The starting design is a 116-residue nanobody (VHH) set against a mostly helical face of a PTS EIIB type-2 domain-containing protein from Gammaproteobacteria. All structures and binding effects described here are computed, and none has been measured.

Target sequence: MMKGLIVCRTGMGSSLMLKIKAQKIIDKHGWDIELEHDVLSGLATWQGIDFVLTMRDLTDEIEAAGFKAIGITDLMNSEEMETALISVIQGN

Starting nanobody: QVQLQESGGGLVQAGGSLRLSCVASGRIDDDWDHVWFRQAPGKERKFVAAIIDGRLFYAESVKGRFTISRDNAKNTVHLQMNSLKPEDTAVYYCHSDRDGSTDSYWGKGTQVTVSS

The predicted pose of the binder on its target:
Amino acid sequence: MMKGLIVCRTGMGSSLMLKIKAQKIIDKHGWDIELEHDVLSGLATWQGIDFVLTMRDLTDEIEAAGFKAIGITDLMNSEEMETALISVIQGN
Amino acid sequence: QVQLQESGGGLVQAGGSLRLSCVASGRIDDDWDHVWFRQAPGKERKFVAAIIDGRLFYAESVKGRFTISRDNAKNTVHLQMNSLKPEDTAVYYCHSDRDGSTDSYWGKGTQVTVSS
């Protein structure tokens, strides 16, 4: 069981919506991934997170906070999100 | 290839209503997801409302005031905005993508301005 966190800079609705879209991909593949969502200001409260899926412009900040970050350029692009999740499953 | 065009924006007094439309140039059906976003000047683009797998989702700030809907016969997604507030002032964008596809499309935006 991997635990992932979806992070947007602000807007809990945005991160929830993206979690829902990511969950569709996870369900399609039958992967053993549990997802949560938050905004960047809430990041430091999380424990036991295996990866953070986020916009590429946030990855340096998230890594500086001690989390593994996977950055994408367009969170609304399902192919890019699927590729990111595949890389998590395969190499991480 | 689909093109999306928003309309229905404008200037309205606080407490008023507007109905936004997003018309698709190609076929959209029940397996498409639709999202409205808005962007106020100097702010990040933020989620407003969505239809995902036929389910409706709303940002907390608009819940109870805004309604998203789809008219498949007209290839149109609507956002009914009631009880408008000055903080709803933004450019509103529609986005649509098809489940199981790499297709992702944005509209050009429509301005909504709510005066106090």

Residues are numbered sequentially along each chain, not by an antibody scheme. The nanobody gathers acidic side chains around target Lys21 and Lys24: Asp33 in CDR1 forms salt bridges with both, Asp97 in CDR3 with Lys21, and Asp53 in CDR2 and Asp99 in CDR3 with Lys24.

Alongside lies a more hydrophobic patch. Framework Phe37 covers target Met17 and Met76, and framework Phe47 covers target Gly13 and Met17. In CDR2, Ile52 rests on target Ile20, Lys21 and Lys24, with Phe57 also against Ile20. From CDR3, His95 meets target Met76 and Thr102 meets target Glu79. Each mutant is built on and compared with the baseline, the best nanobody so far.

## Mutant 1: Asp97Glu

Asp97Glu is predicted to weaken binding. The original aspartate pairs with target Lys21, whereas the glutamate mutant cannot be placed reliably. The charge is the same, so the extra methylene may be awkward in these surroundings.

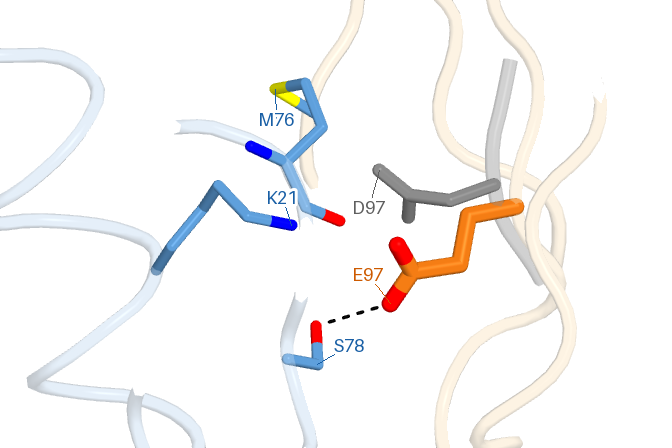
Asp97Glu near target Lys21, Met76 and Ser78, with the old side chain in gray, the new one in orange and target residues in blue. These views use one predicted model apiece and draw its polar contacts as dashes; the text counts only contacts that most of the models share.

## Mutant 2: His34Asn

With His34Asn, predicted binding is essentially unchanged. Neither side chain at this CDR1 position keeps a steady contact with the target, and the baseline stays as it is.

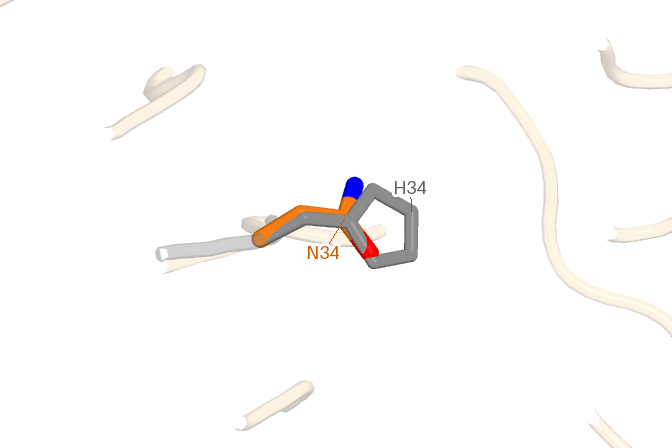
His34Asn, with no target residue close enough to be drawn.

## Mutant 3: Val35Tyr

Val35Tyr is expected to hurt. This CDR1 valine only grazes target Met76, and with tyrosine the complex has no well-defined arrangement. There may be too little room for an aromatic ring.

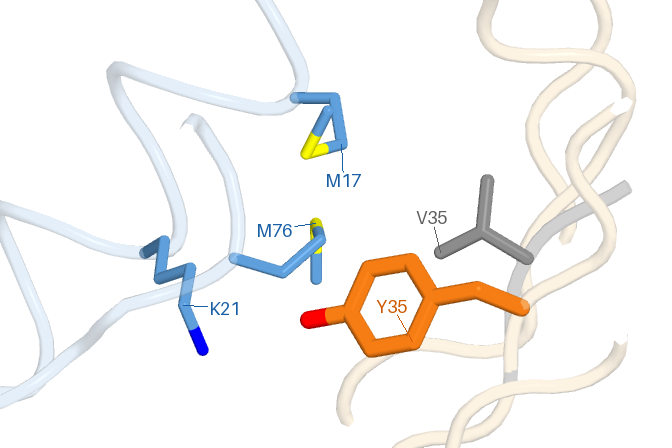
Val35Tyr beside target Met17, Lys21 and Met76.

## Mutant 4: Ile52Val + Ser101Ala

Ile52Val + Ser101Ala leaves predicted binding about where it was. The shorter valine keeps target Ile20 but lets go of Lys21 and Lys24. In CDR3, alanine sits against target Ser78 and Glu79, where serine merely brushed Ser78, and nanobody Val35 picks up target Met17. These changes may cancel, and the pair is not adopted.

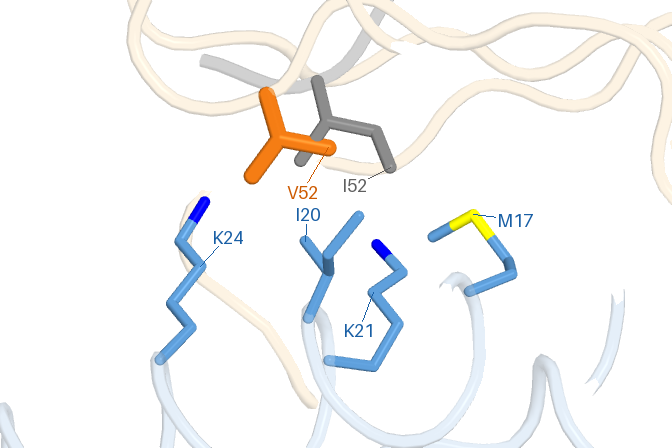
Ile52Val with target Met17, Ile20, Lys21 and Lys24.

## Mutant 5: Asp97Gln

Asp97Gln gives a predicted loss. A neutral amide cannot replace the salt bridge to target Lys21, and no dependable pose emerges. Glutamate also fared worse, so length may matter as well as charge.

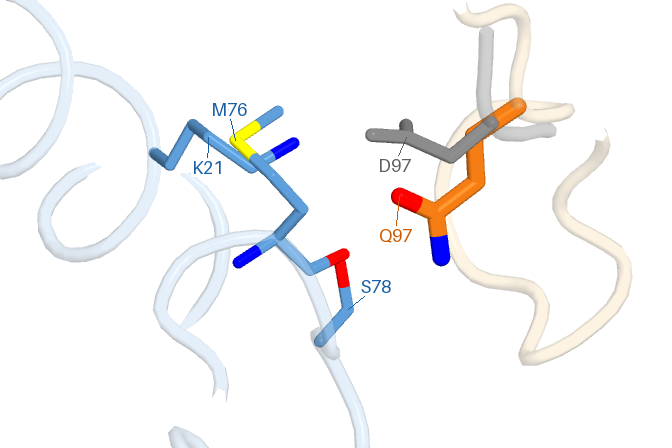
Asp97Gln near target Lys21, Met76 and Ser78.

## Mutant 6: Asp33Lys

Predicted binding is reduced by Asp33Lys. A positive side chain replaces the carboxylate that bridges target Lys21 and Lys24. Repulsion is the likely cause, although the mutant's placement is too uncertain to show it.

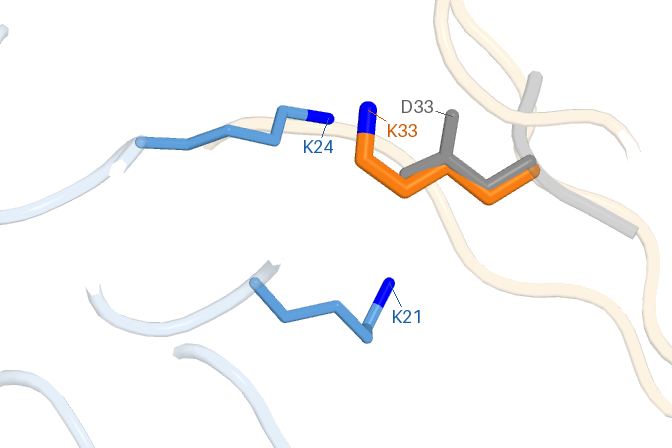
Asp33Lys laid onto the earlier design's pose, with target Lys21 and Lys24.

## Mutant 7: Asp97Val

Asp97Val is predicted to weaken binding. Branched, nonpolar valine offers target Lys21 no charged partner, and the pose is again uncertain. In the starting design, this position appears to prefer a short acid.

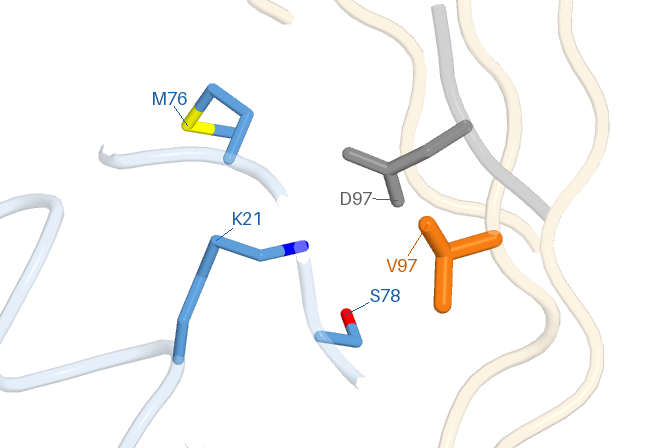
Asp97Val near target Lys21, Met76 and Ser78.

## Mutant 8: Asp97Glu + Thr102Tyr

Asp97Glu + Thr102Tyr improves predicted binding and becomes the baseline. Glu97 keeps the salt bridge to target Lys21 and adds a hydrogen bond to target Ser78, while nanobody Asp33 loses its bridge to that lysine. Where threonine touched only target Glu79, Tyr102 lies across target Ser78, Glu79 and Glu82 and hydrogen-bonds to Lys28.

Since Asp97Glu alone was a predicted loss, the tyrosine is what turns the result around, perhaps by anchoring CDR3 so that the longer acid fits. Whether the tyrosine needs the glutamate is untested.

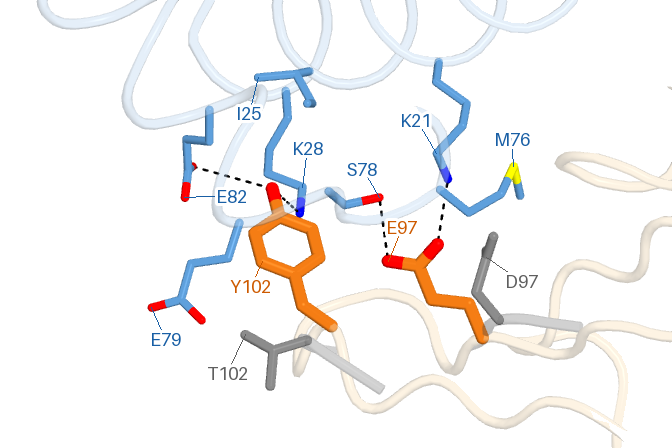
Asp97Glu + Thr102Tyr among target Lys21, Lys28, Ser78, Glu79 and Glu82.

## Mutant 9: Asp99Trp

Asp99Trp brings a predicted gain and is carried forward. The salt bridge to target Lys24 gives way to an indole lying against target Lys24, Ile25 and Lys28. Lysines have long hydrocarbon stems, and together with the isoleucine these probably offer a nonpolar surface worth more than the ion pair.

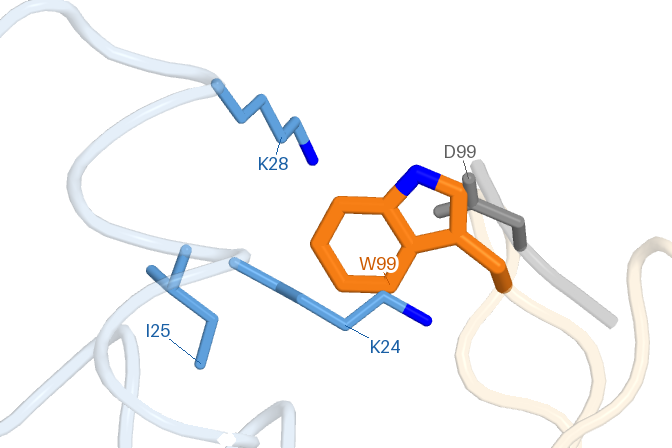
Asp99Trp against target Lys24, Ile25 and Lys28.

## Mutant 10: Asp33Gln

Asp33Gln is expected to hurt. The salt bridge to target Lys24 is exchanged for a hydrogen bond to target Lys21, and nanobody Val35 gains contact with target Met76. Taken with Asp33Lys, this suggests that the negative charge itself matters here.

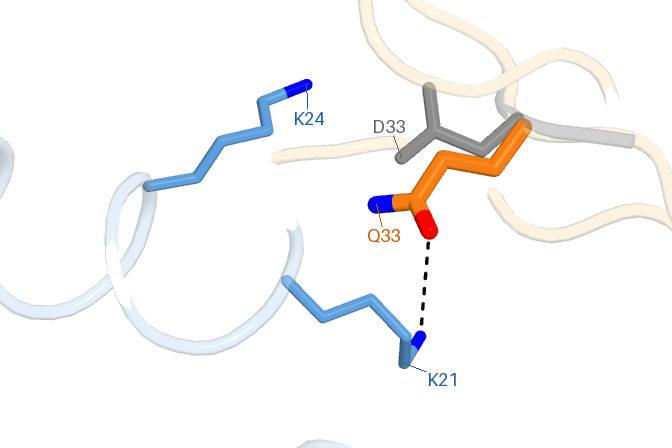
Asp33Gln with target Lys21 and Lys24.

## Mutant 11: Phe57Val

Phe57Val is predicted to strengthen binding, and it joins the baseline. The phenylalanine leaned on target Ile20, whereas valine meets target Gly13 and Leu16, and nanobody Arg55 now rests on Ile20. The smaller side chain may let CDR2 settle along more of the helix.

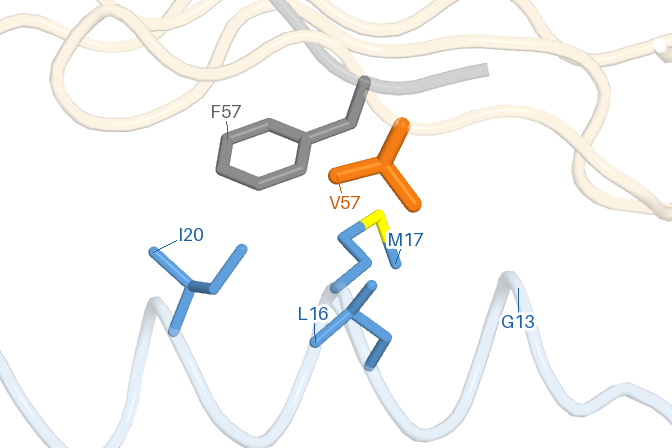
Phe57Val beside target Gly13, Leu16, Met17 and Ile20.

## Mutant 12: Arg55Met + Trp99Tyr

With Arg55Met + Trp99Tyr, predicted binding is reduced. Methionine preserves the contact with target Ile20, but Tyr99 reaches only target Lys24, giving up Ile25 and Lys28. Nanobody Tyr102 picks up a hydrogen bond to target Lys28, which evidently does not compensate. The smaller ring is a plausible cause, though neither mutation is tested alone.

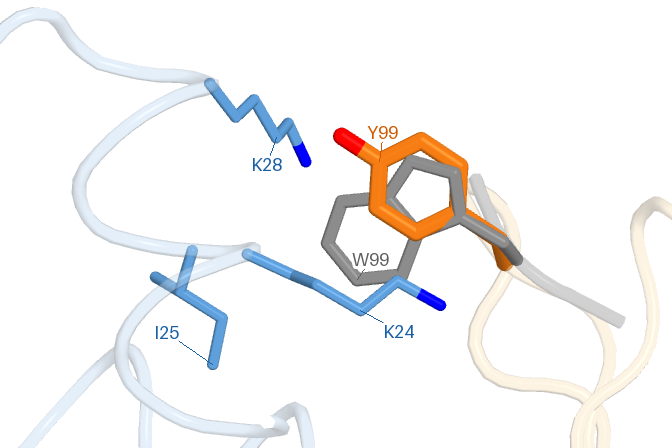
Trp99Tyr against target Lys24, Ile25 and Lys28.

## Mutant 13: Ser101Thr

Ser101Thr makes no appreciable difference to predicted binding. In this baseline neither residue engages the target consistently, so serine stays.

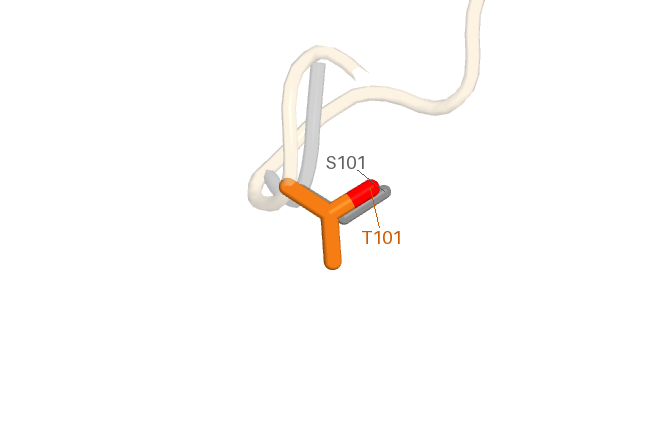
Ser101Thr, with no target residue near enough to be shown.

## Mutant 14: Val35Thr + Ala50Val + Ile52Met + Tyr102Arg

Val35Thr + Ala50Val + Ile52Met + Tyr102Arg produces a large predicted loss. In the baseline, Val35 contacts target Met76, Ala50 skims target Met17, Ile52 covers target Met17, Ile20 and Lys21, and Tyr102 spans target Ser78, Glu79 and Glu82. The mutant has no trustworthy pose. It alters shape or polarity across much of the interface, so no single mutation can be blamed.

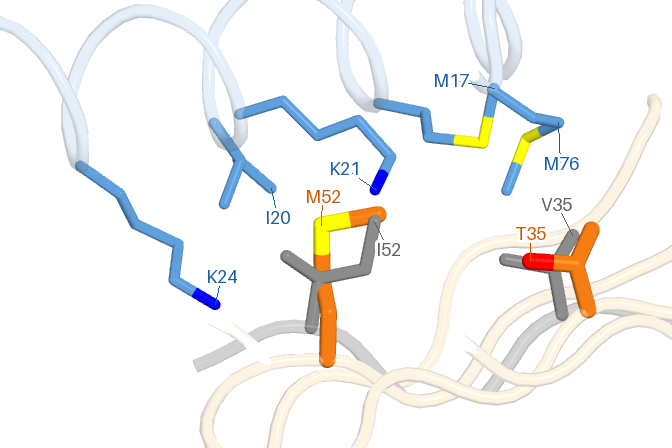
Val35Thr + Ile52Met with target Met17, Ile20, Lys21, Lys24 and Met76.

## Mutant 15: His34Asn + Ile52Val + Leu56Thr + Asp103Glu

His34Asn + Ile52Val + Leu56Thr + Asp103Glu improves predicted binding, and the whole set enters the baseline. Val52 touches target Met17, Ile20 and Lys21 just as isoleucine did, and the other mutated positions make no lasting target contact before or after. Elsewhere, nanobody Asp33 recovers its salt bridge to target Lys21, and Glu97 adds a hydrogen bond to the backbone of target Ser78. The mutated residues' own contacts do not explain the gain, which may come from an indirect adjustment of the loops.

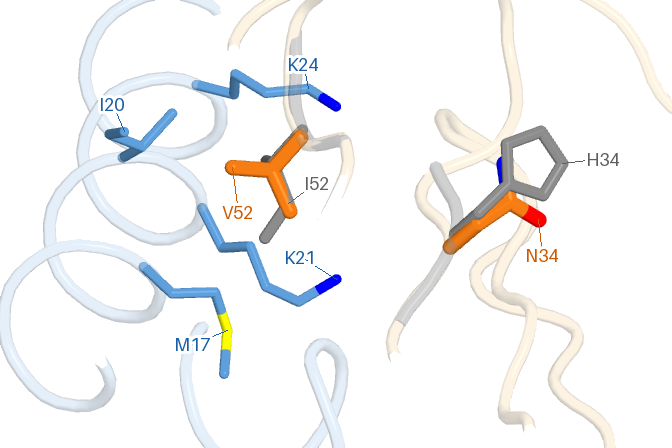
His34Asn + Ile52Val with target Met17, Ile20, Lys21 and Lys24.

## Mutant 16: Val52Thr + Arg55Thr + Glu97Arg + Trp99Tyr

Val52Thr + Arg55Thr + Glu97Arg + Trp99Tyr is predicted to weaken binding sharply. Arginine puts a positive charge where Glu97 paired with target Lys21 and bonded to Ser78. Small, polar threonines replace side chains resting on target Ile20, and the indole over target Lys24, Ile25 and Lys28 is gone. Any of these could contribute, and the complex cannot be modelled with confidence.

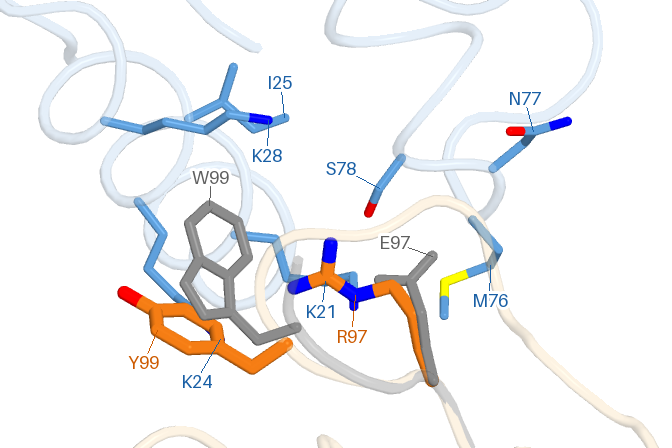
Glu97Arg + Trp99Tyr laid onto the earlier design's pose, near target Lys21, Lys24, Ile25, Lys28 and Ser78.

## Mutant 17: Val52Ile + Asp53Asn + Gly100Asn + Tyr102His

Val52Ile + Asp53Asn + Gly100Asn + Tyr102His is expected to hurt badly. Nanobody positions 52 and 53 keep their contacts, while Asn100 loses glycine's faint touch on target Lys28. His102 retains only target Glu79, giving up the tyrosine's packing against target Ser78 and Glu82 and its hydrogen bond to Glu82. That is the most visible damage, but removing a charge near target Lys24 or a flexible glycine from CDR3 may also count.

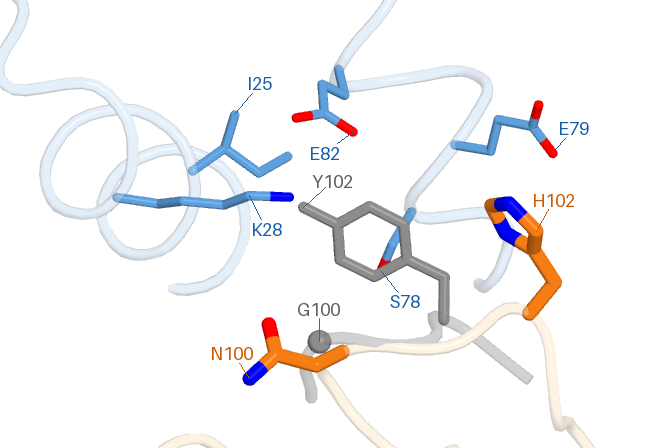
Gly100Asn + Tyr102His near target Ile25, Lys28, Ser78, Glu79 and Glu82.

## The final design and what the target wants

The best design is mutant 15, with a confidently modelled interface and predicted binding greatly improved over the start. Altogether it carries His34Asn + Ile52Val + Leu56Thr + Phe57Val + Asp97Glu + Asp99Trp + Thr102Tyr + Asp103Glu.

Final nanobody: QVQLQESGGGLVQAGGSLRLSCVASGRIDDDWDNVWFRQAPGKERKFVAAIVDGRTVYAESVKGRFTISRDNAKNTVHLQMNSLKPEDTAVYYCHSERWGSYESYWGKGTQVTVSS

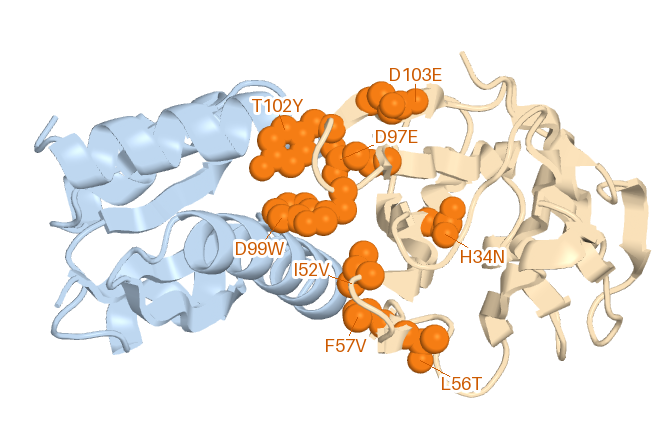
The whole final complex, with the target in pale blue, the nanobody in pale orange and side chains that differ from the start as orange spheres.

The predictions favor acids at nanobody positions 33 and 97, facing the target's Lys21 and Lys24 patch. Aspartate suits position 33, while glutamate at 97 is favored only in the company of Tyr102. They also favor large aromatics in CDR3: tryptophan at 99 across target Lys24, Ile25 and Lys28, and tyrosine at 102 along target Ser78, Glu79 and Glu82. A target lysine can thus be served by packing against its stem as well as by pairing with its charge.

Around target Gly13, Leu16, Met17 and Ile20, the preference is for compact hydrophobic side chains, with valine at nanobody position 57 and valine or isoleucine at 52, supported by Phe47 and Arg55. Nanobody Val35, Phe37 and His95 cover target Met76. The predictions argue against neutral or positive residues at 33 and 97 and a bulky ring at 35. They also disfavor replacing Trp99 or Tyr102 with smaller rings, though that evidence comes only from combined mutations.